A lone histidine, flanked by a phenylalanine, a glutamate and two asparagines, marked one loop of the site on our target, 2-amino-4-hydroxy-6-hydroxymethyldihydropteridine pyrophosphokinase from Bacteroidota. The site also took in the start of a helix and the enzyme's C-terminal strand and tail.

The target sequence was: MNQAVLLLGSNLGDTFDNLSQARLQLSRQTGKINLASSLYETLPWGFKHENNFLNQVLVLETEFGPLELLNRILKIEEALGRHRDGQGYQARVIDIDILYYNKEIIEDEFLKVPHPLLHERRFTLAPLTEVLPDFIHPVFKEDNKSLLRKCKDNSKVIKVNGL

The starting design, an 80-residue minibinder, was: MRTIHLAEVRKVNEEGEANLIAEIEAESEEELKAKLREAIPNISEEELDSAMARMMSGDSVVAVKTEDGKLYLIFYKKIN

A model of the two together, with the target as the first chain:
């Protein structure tokens, strides 16, 4: 069994429901969700009243190797994103990223793990640190709590309670 | 069938956490607007109108900033 850490994100349509559907499909098709962070809402820069982002981190237990997991994730994204619009427009309603896979460093053409930007994004580090504060990033040799403290991203990220 | 408007209002505290303060069920846009006005103290009519427009255009989460600087999140769902 392998541990994959996933970041879910949605900013189009019913974002809460999109995350719920993504969790359901991941549990059916990829493995067992052992931990789920709270939902986190990111406000647009400057309060432009555009779509907000909802994010959640999942800790997944899976039998699939990293590339097979990625293939299954891509199919889930495609299924959820296509149904929304019904017009040739390709607005993606859900994004599912692999942040960590075990403690591995993967530099493949189609997959980079740890995710190369996770340490630069507060909307990633906040939920990640909620569920895995002490997990050591295999490249930087720092835990997620430390990465969050050092993060230069000033985005306003709001933890949503009561879900 | 009648349209049902469901809204959950969460107030954002100083720690950046959004806590539930109201659950709204309304059978019309007018009723939803009135209940939101009651649930969110010091919301301007301009901000309330903007939030309503965003919800009716399909947004499921809307952020609102009140005249006294408080921040609220509205989680919206329409049921037909």
């Amino acid at each position: 069994m392998n541990q994959a850490v996933l970041l879910l994100g949605s900013n189009l349509g019913d974002t809460f429901d999109n995350l719920s559907q993504a969790r359901l499909q991941l549990s059916r098709q990829t493995g067992k969700i052992n931990l789920a962070s709270s939902l986190y809402e990111t406000l647009p820069w400057g309060f432009k009243h555009e779509n907000n982002f909802l994010n959640q981190v999942l800790v997944l237990e899976t039998e699939f190797g990293p590339l097979e997991l990625l293939n299954r994730i891509l199919k889930i994204e495609e299924a959820l994103g296509r149904h929304r619009d019904g017009q040739g427009y390709q607005a993606r309603v859900i994004d599912i990223d692999i942040l960590y896979y075990n403690k591995e460093i993967i530099e493949d053409e189609f997959l980079k793990v740890p995710h190369p930007l996770l340490h630069e994004r507060r909307f990633t580090l906040a939920p990640l640190t909620e569920v895995l504060p002490d997990f050591i990033h295999p490249v930087f040799k720092e835990d997620n709590k430390s990465l969050l403290r050092k993060c230069k991203d000033n985005s306003k990220v709001i933890k949503v309670n009561g879900l | 069938m009648r349209t049902i408007h469901l809204a959950e209002v969460r107030k954002v505290n100083e720690e950046g956490e959004a806590n539930l303060i109201a659950e709204i069920e309304a059978e019309s846009e007018e009723e939803l607007k009135a209940k939101l006005r009651e649930a969110i103290p010091n919301i301007s009519e301009e901000e309330l109108d903007s939030a309503m427009a965003r919800m009716m255009s399909g947004d499921s989460v809307v952020a609102v900033k009140t005249e006294d600087g408080k921040l609220y999140l509205i989680f919206y769902k329409k049921i037909n």

Every structure and binding effect here was computed, not measured.

## Mutant 1: G16D

It was G16D that was evaluated first, and the result was predicted to bind far more tightly than the starting design, which had no reliable pose. On the binder's second strand, D16 formed a salt bridge with target K156, packed against it, and made a main-chain hydrogen bond to target K159. Charge pairing and a stiffer backbone probably helped align the strands. This mutant became the incumbent.

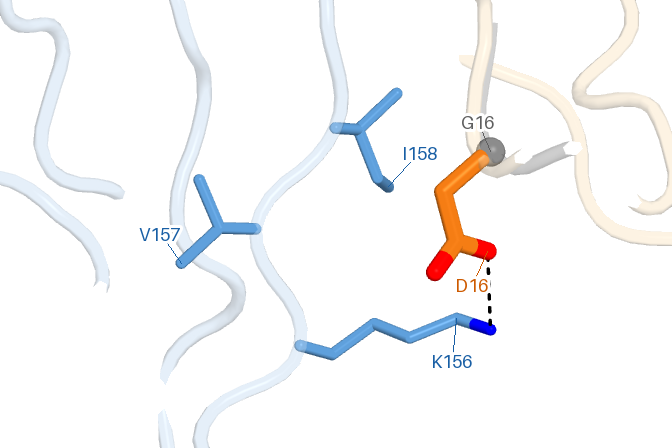
G16D beside target K156, V157 and I158, with the old side chain gray, the new one orange and target residues blue. Only one of the repeated predictions is pictured each time, with dashes for its possible hydrogen bonds; the text follows the consensus of the predictions, so the two can differ.

## Mutant 2: E17R and N19I

With E17R and N19I, predicted binding deteriorated sharply against the incumbent. Both original second-strand residues had hydrogen-bonded to target N161, and E17 had also leaned on target K159. The mutant could not be placed reliably. Isoleucine lacks a polar group and arginine might repel the lysine, so either could have been responsible.

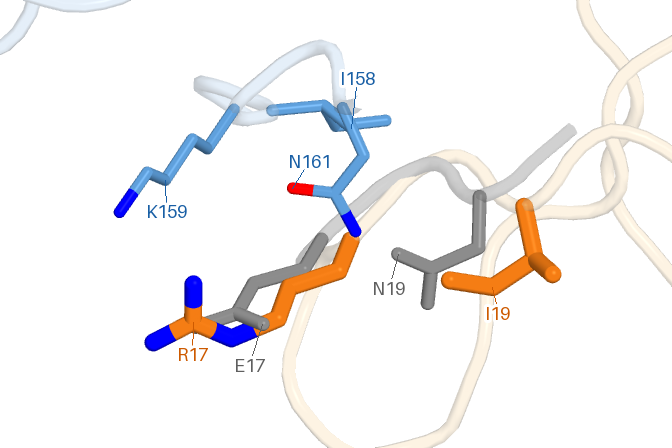
E17R and N19I near target I158, K159 and N161.

## Mutant 3: V12I and E17P

In our computational screen, V12I with E17P was predicted to weaken binding greatly. V12, on the binder's first strand, had rested against target I158, but now no convincing pose emerged. Proline tends to disrupt strands and cannot reproduce glutamate's hydrogen bonding, although the larger isoleucine may also have contributed.

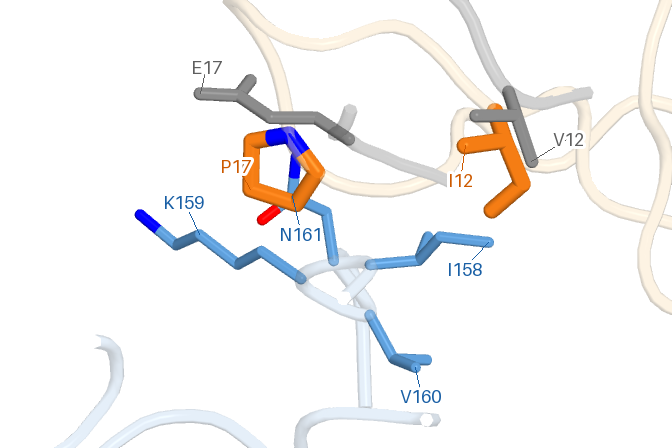
E17P and V12I laid onto the earlier design's pose, with target I158, K159, V160 and N161.

## Mutant 4: E17Q and V62M

For E17Q with V62M, the prediction was weaker binding than the incumbent's. Binder Q17 kept the hydrogen bond to target N161 but lost the packing on target K159, perhaps for want of a negative charge. On the third strand, binder residue 62 only grazed target N52, whether valine or methionine. Neither substitution was tested alone.

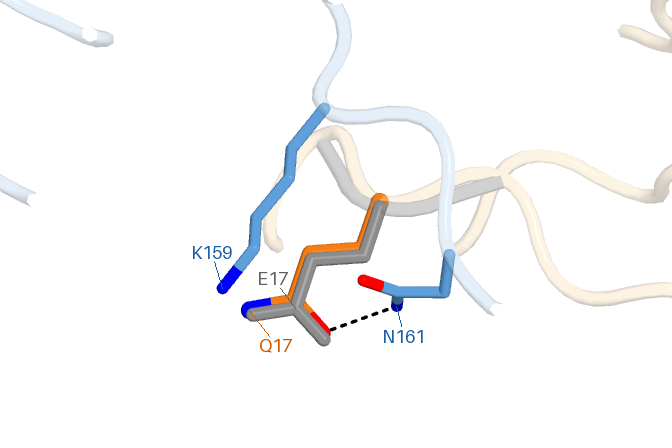
E17Q with target K159 and N161.

## Mutant 5: R10V and E17S

The expected effect of R10V with E17S was much weaker binding. R10, on the binder's first strand, had lain against target V160 and L163 and hydrogen-bonded to the backbone of N161 and G162. With both side chains shortened, the model found no dependable pose, plausibly because the binder had less hold on the target's C-terminal stretch.

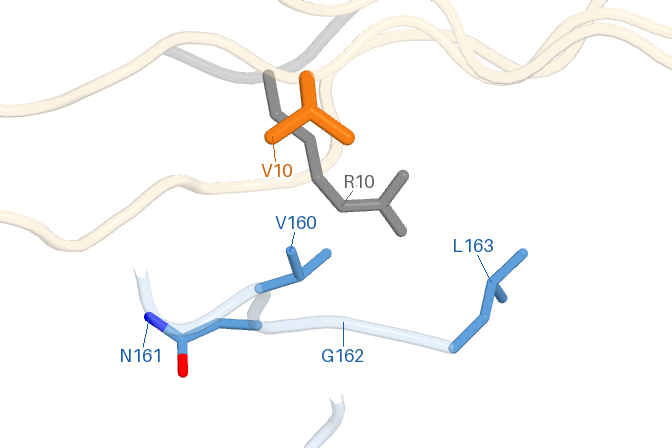
R10V beside target V160, N161, G162 and L163.

## Mutant 6: S50D

Under S50D, the modelled interaction was essentially undisturbed. Neither serine nor aspartate at this position on the binder's second helix made lasting contact with the target, which probably explained the indifference. The incumbent still carried G16D alone.

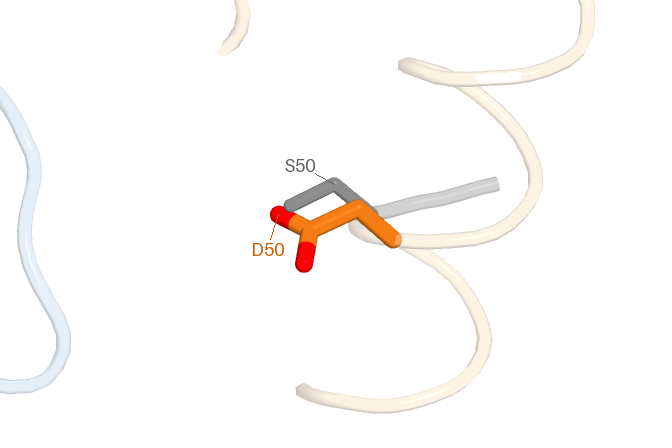
S50D, with no target residue close enough to be drawn.

## Mutant 7: S60N and F75R

S60N and F75R were evaluated together, and the result was a tighter predicted binder than the incumbent. In a binder loop, N60 kept serine's hydrogen bonds to the side chain and backbone of target T15, but gave up a bond to the G13 backbone and packing on D14. On the fourth strand, F75 had rested on target V160, whereas R75 lay against target F16. Binder R10 also lost touch with target L163.

The contacts alone did not explain the gain, though arginine may have suited the nearby target acids D14 and E41. Both substitutions were carried forward.

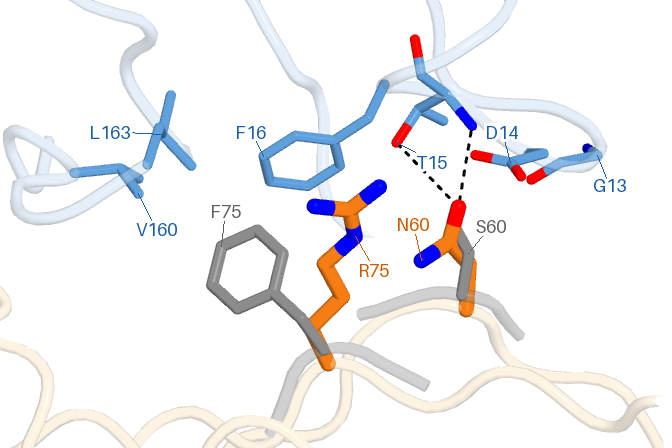
S60N and F75R with target G13, D14, T15, F16, V160 and L163.

## Mutant 8: R10V

With R10V alone, predicted binding fell far below that of the new incumbent. No trustworthy pose remained. Valine presumably could neither reach target V160 as arginine had nor replace its hydrogen bonds to the N161 and G162 backbone. On this background, the damage needed no help from E17S.

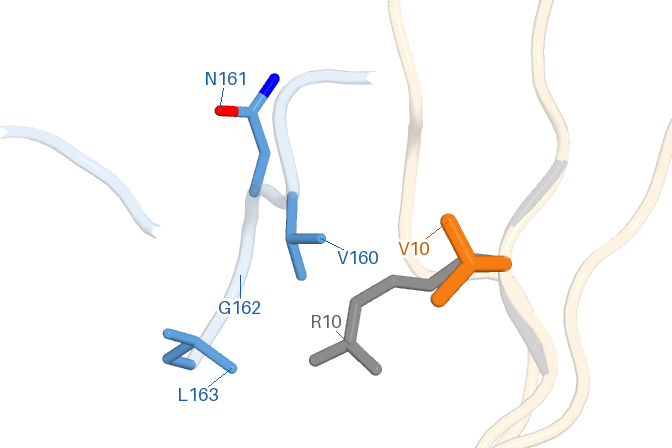
R10V laid onto the earlier design's pose, beside target V160 through L163.

## Mutant 9: D59Q

The calculations predicted that D59Q would strengthen binding. In the binder loop, D59 had merely brushed target N51, while Q59 hydrogen-bonded to the backbone of target H49, the site's lone histidine. Glutamine's extra length and its ability to donate a hydrogen bond probably made this possible. The substitution joined the incumbent.

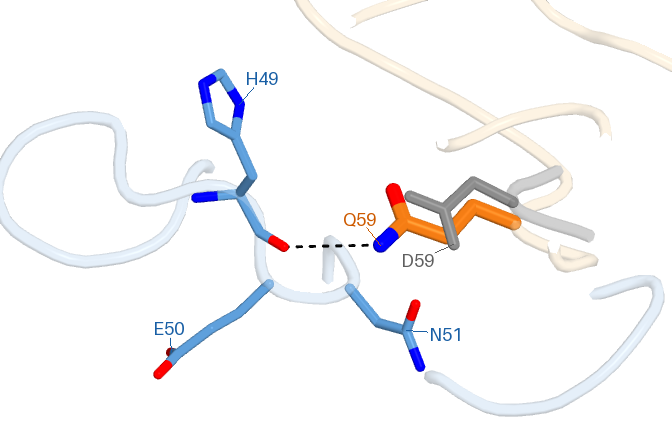
D59Q near target H49, E50 and N51.

## Mutant 10: L20Q and L73R

For L20Q with L73R, the computed verdict was greatly weakened binding. L20, on the binder's second strand, had only skimmed target N161 and G162, but L73, on the fourth, had packed against target E41 and I158. The mutant had no credible pose. Forcing a long, charged side chain into that packing seemed the likelier cause, though L20Q could not be excluded.

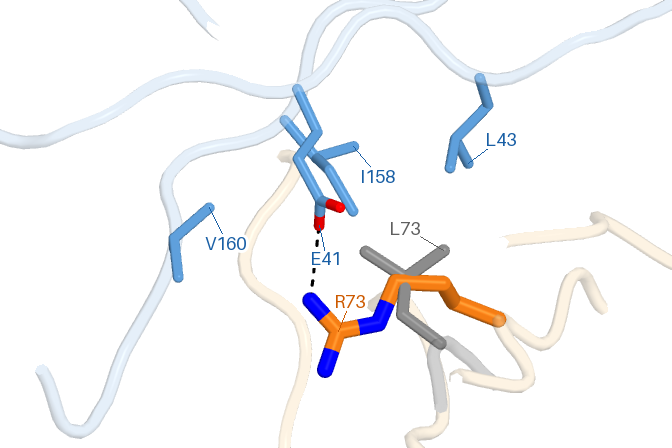
L73R with target E41, L43, I158 and V160.

## Mutant 11: E17R and V61I

The predicted effect of E17R with V61I was that binding became much weaker. V61, on the binder's third strand, had nestled against target F16 and E41, and E17 had engaged target K159 and N161. The complex could no longer be modelled with confidence. Both mutants containing E17R had fared badly, consistent with repulsion from K159, but crowding by isoleucine remained possible.

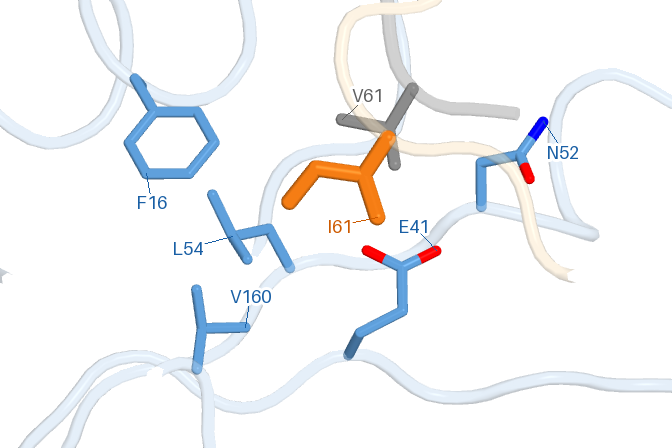
V61I among target F16, E41, N52, L54 and V160.

## Mutant 12: R10Q

Owing to R10Q, the modelled interaction was severely undermined. Glutamine kept the hydrogen bond to the target's N161 backbone but lost the one to G162, along with the packing on V160. Binder R75 meanwhile left target F16 for a salt bridge with target E41. Polarity alone apparently could not replace arginine's reach.

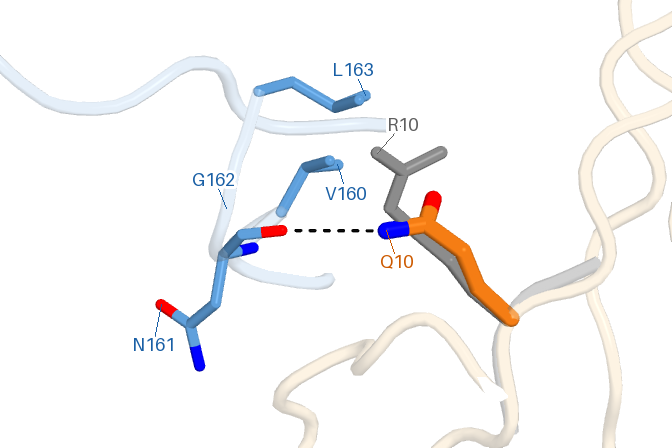
R10Q next to target V160, N161, G162 and L163.

## Mutant 13: L20P

When L20P was evaluated, it gave a far looser predicted binder than the incumbent. The leucine's marginal contacts with target N161 and G162 hardly explained why a well-defined pose disappeared. More probably, proline, with its constrained ring and missing amide hydrogen, distorted the binder's second strand, which paired with the target.

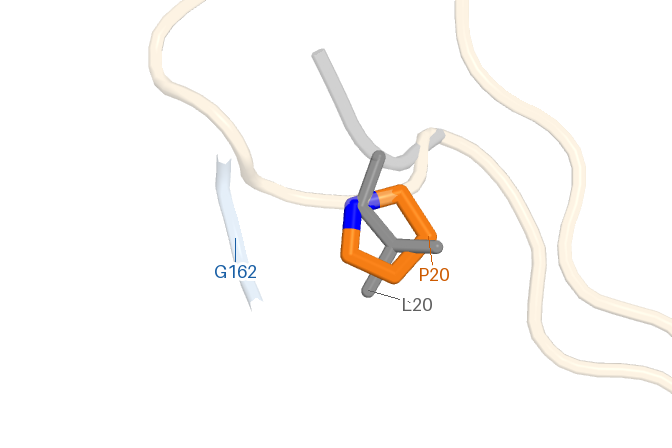
L20P laid onto the earlier design's pose, near target G162.

## Mutant 14: R75D

With R75D, computed binding deteriorated steeply. Aspartate still touched target F16, but binder N60 lost its hydrogen bond to the backbone of target T15. A negative charge near target D14 and E41 was probably unwelcome, a problem that neither phenylalanine nor arginine had posed.

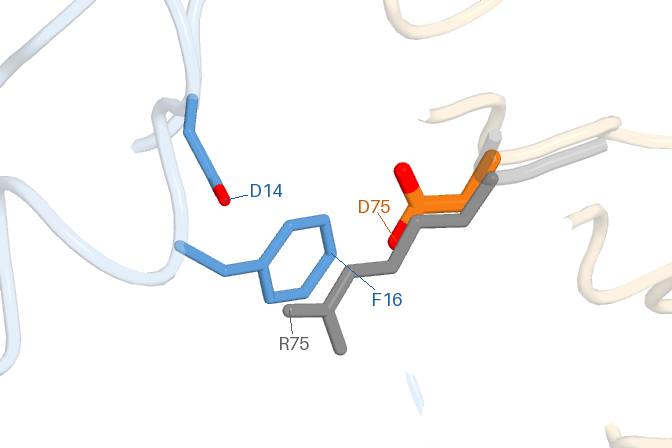
R75D with target D14 and F16.

## Mutant 15: R10Y

In the screen, R10Y was predicted to weaken binding. Tyrosine preserved the packing on target V160 but made neither hydrogen bond to the tail's backbone, and new salt bridges from binder R75 and K77 to target D14 did not compensate. The loss was smaller than with valine or glutamine, suggesting that packing supplied part of arginine's value and hydrogen bonding added to it.

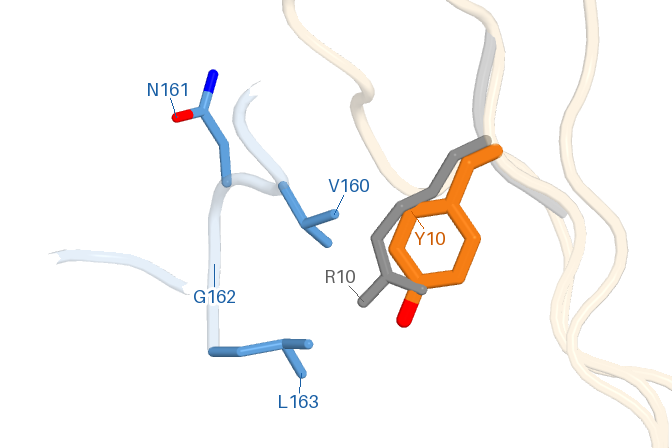
R10Y beside target V160 through L163.

## What the target wanted

The best design overall was mutant 9, carrying G16D, D59Q, S60N and F75R, and it was predicted to bind far better than the start.

Its sequence was: MRTIHLAEVRKVNEEDEANLIAEIEAESEEELKAKLREAIPNISEEELDSAMARMMSGQNVVAVKTEDGKLYLIRYKKIN

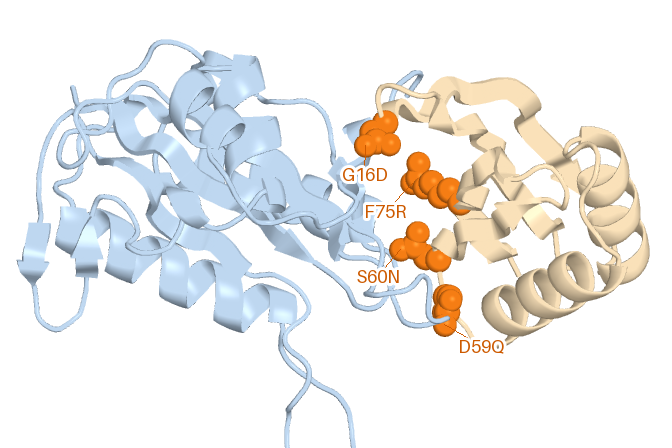
The whole final complex, with the target pale blue, the binder pale orange and side chains that differ from the start as orange spheres.

The predictions favored a binder strand paired with the target's C-terminal stretch. Binder D16 and A18 made backbone hydrogen bonds there, with D16's acid meeting target K156. Binder E17 and N19 offered polar groups to target N161, and every mutant that replaced E17 fared worse, though always alongside another substitution. At binder position 10, arginine beat every alternative tried, combining packing on target V160 with hydrogen bonds to the tail.

Elsewhere, the favored design used neutral amides in its loop: Q59 for the backbone of target H49, and N60 for target T15, with packing on D14 as well in the final model. Binder R75 lay on target F16, and binder R54 on target H49. Nonpolar binder residues supplied the remaining packing, with V12 and L73 on target I158, V61 on F16, A63 on L43 and L71 on F47, although none was probed alone. The predictions argued against proline in the binder's pairing strand, an acid at its position 75, and a shorter side chain at its position 10.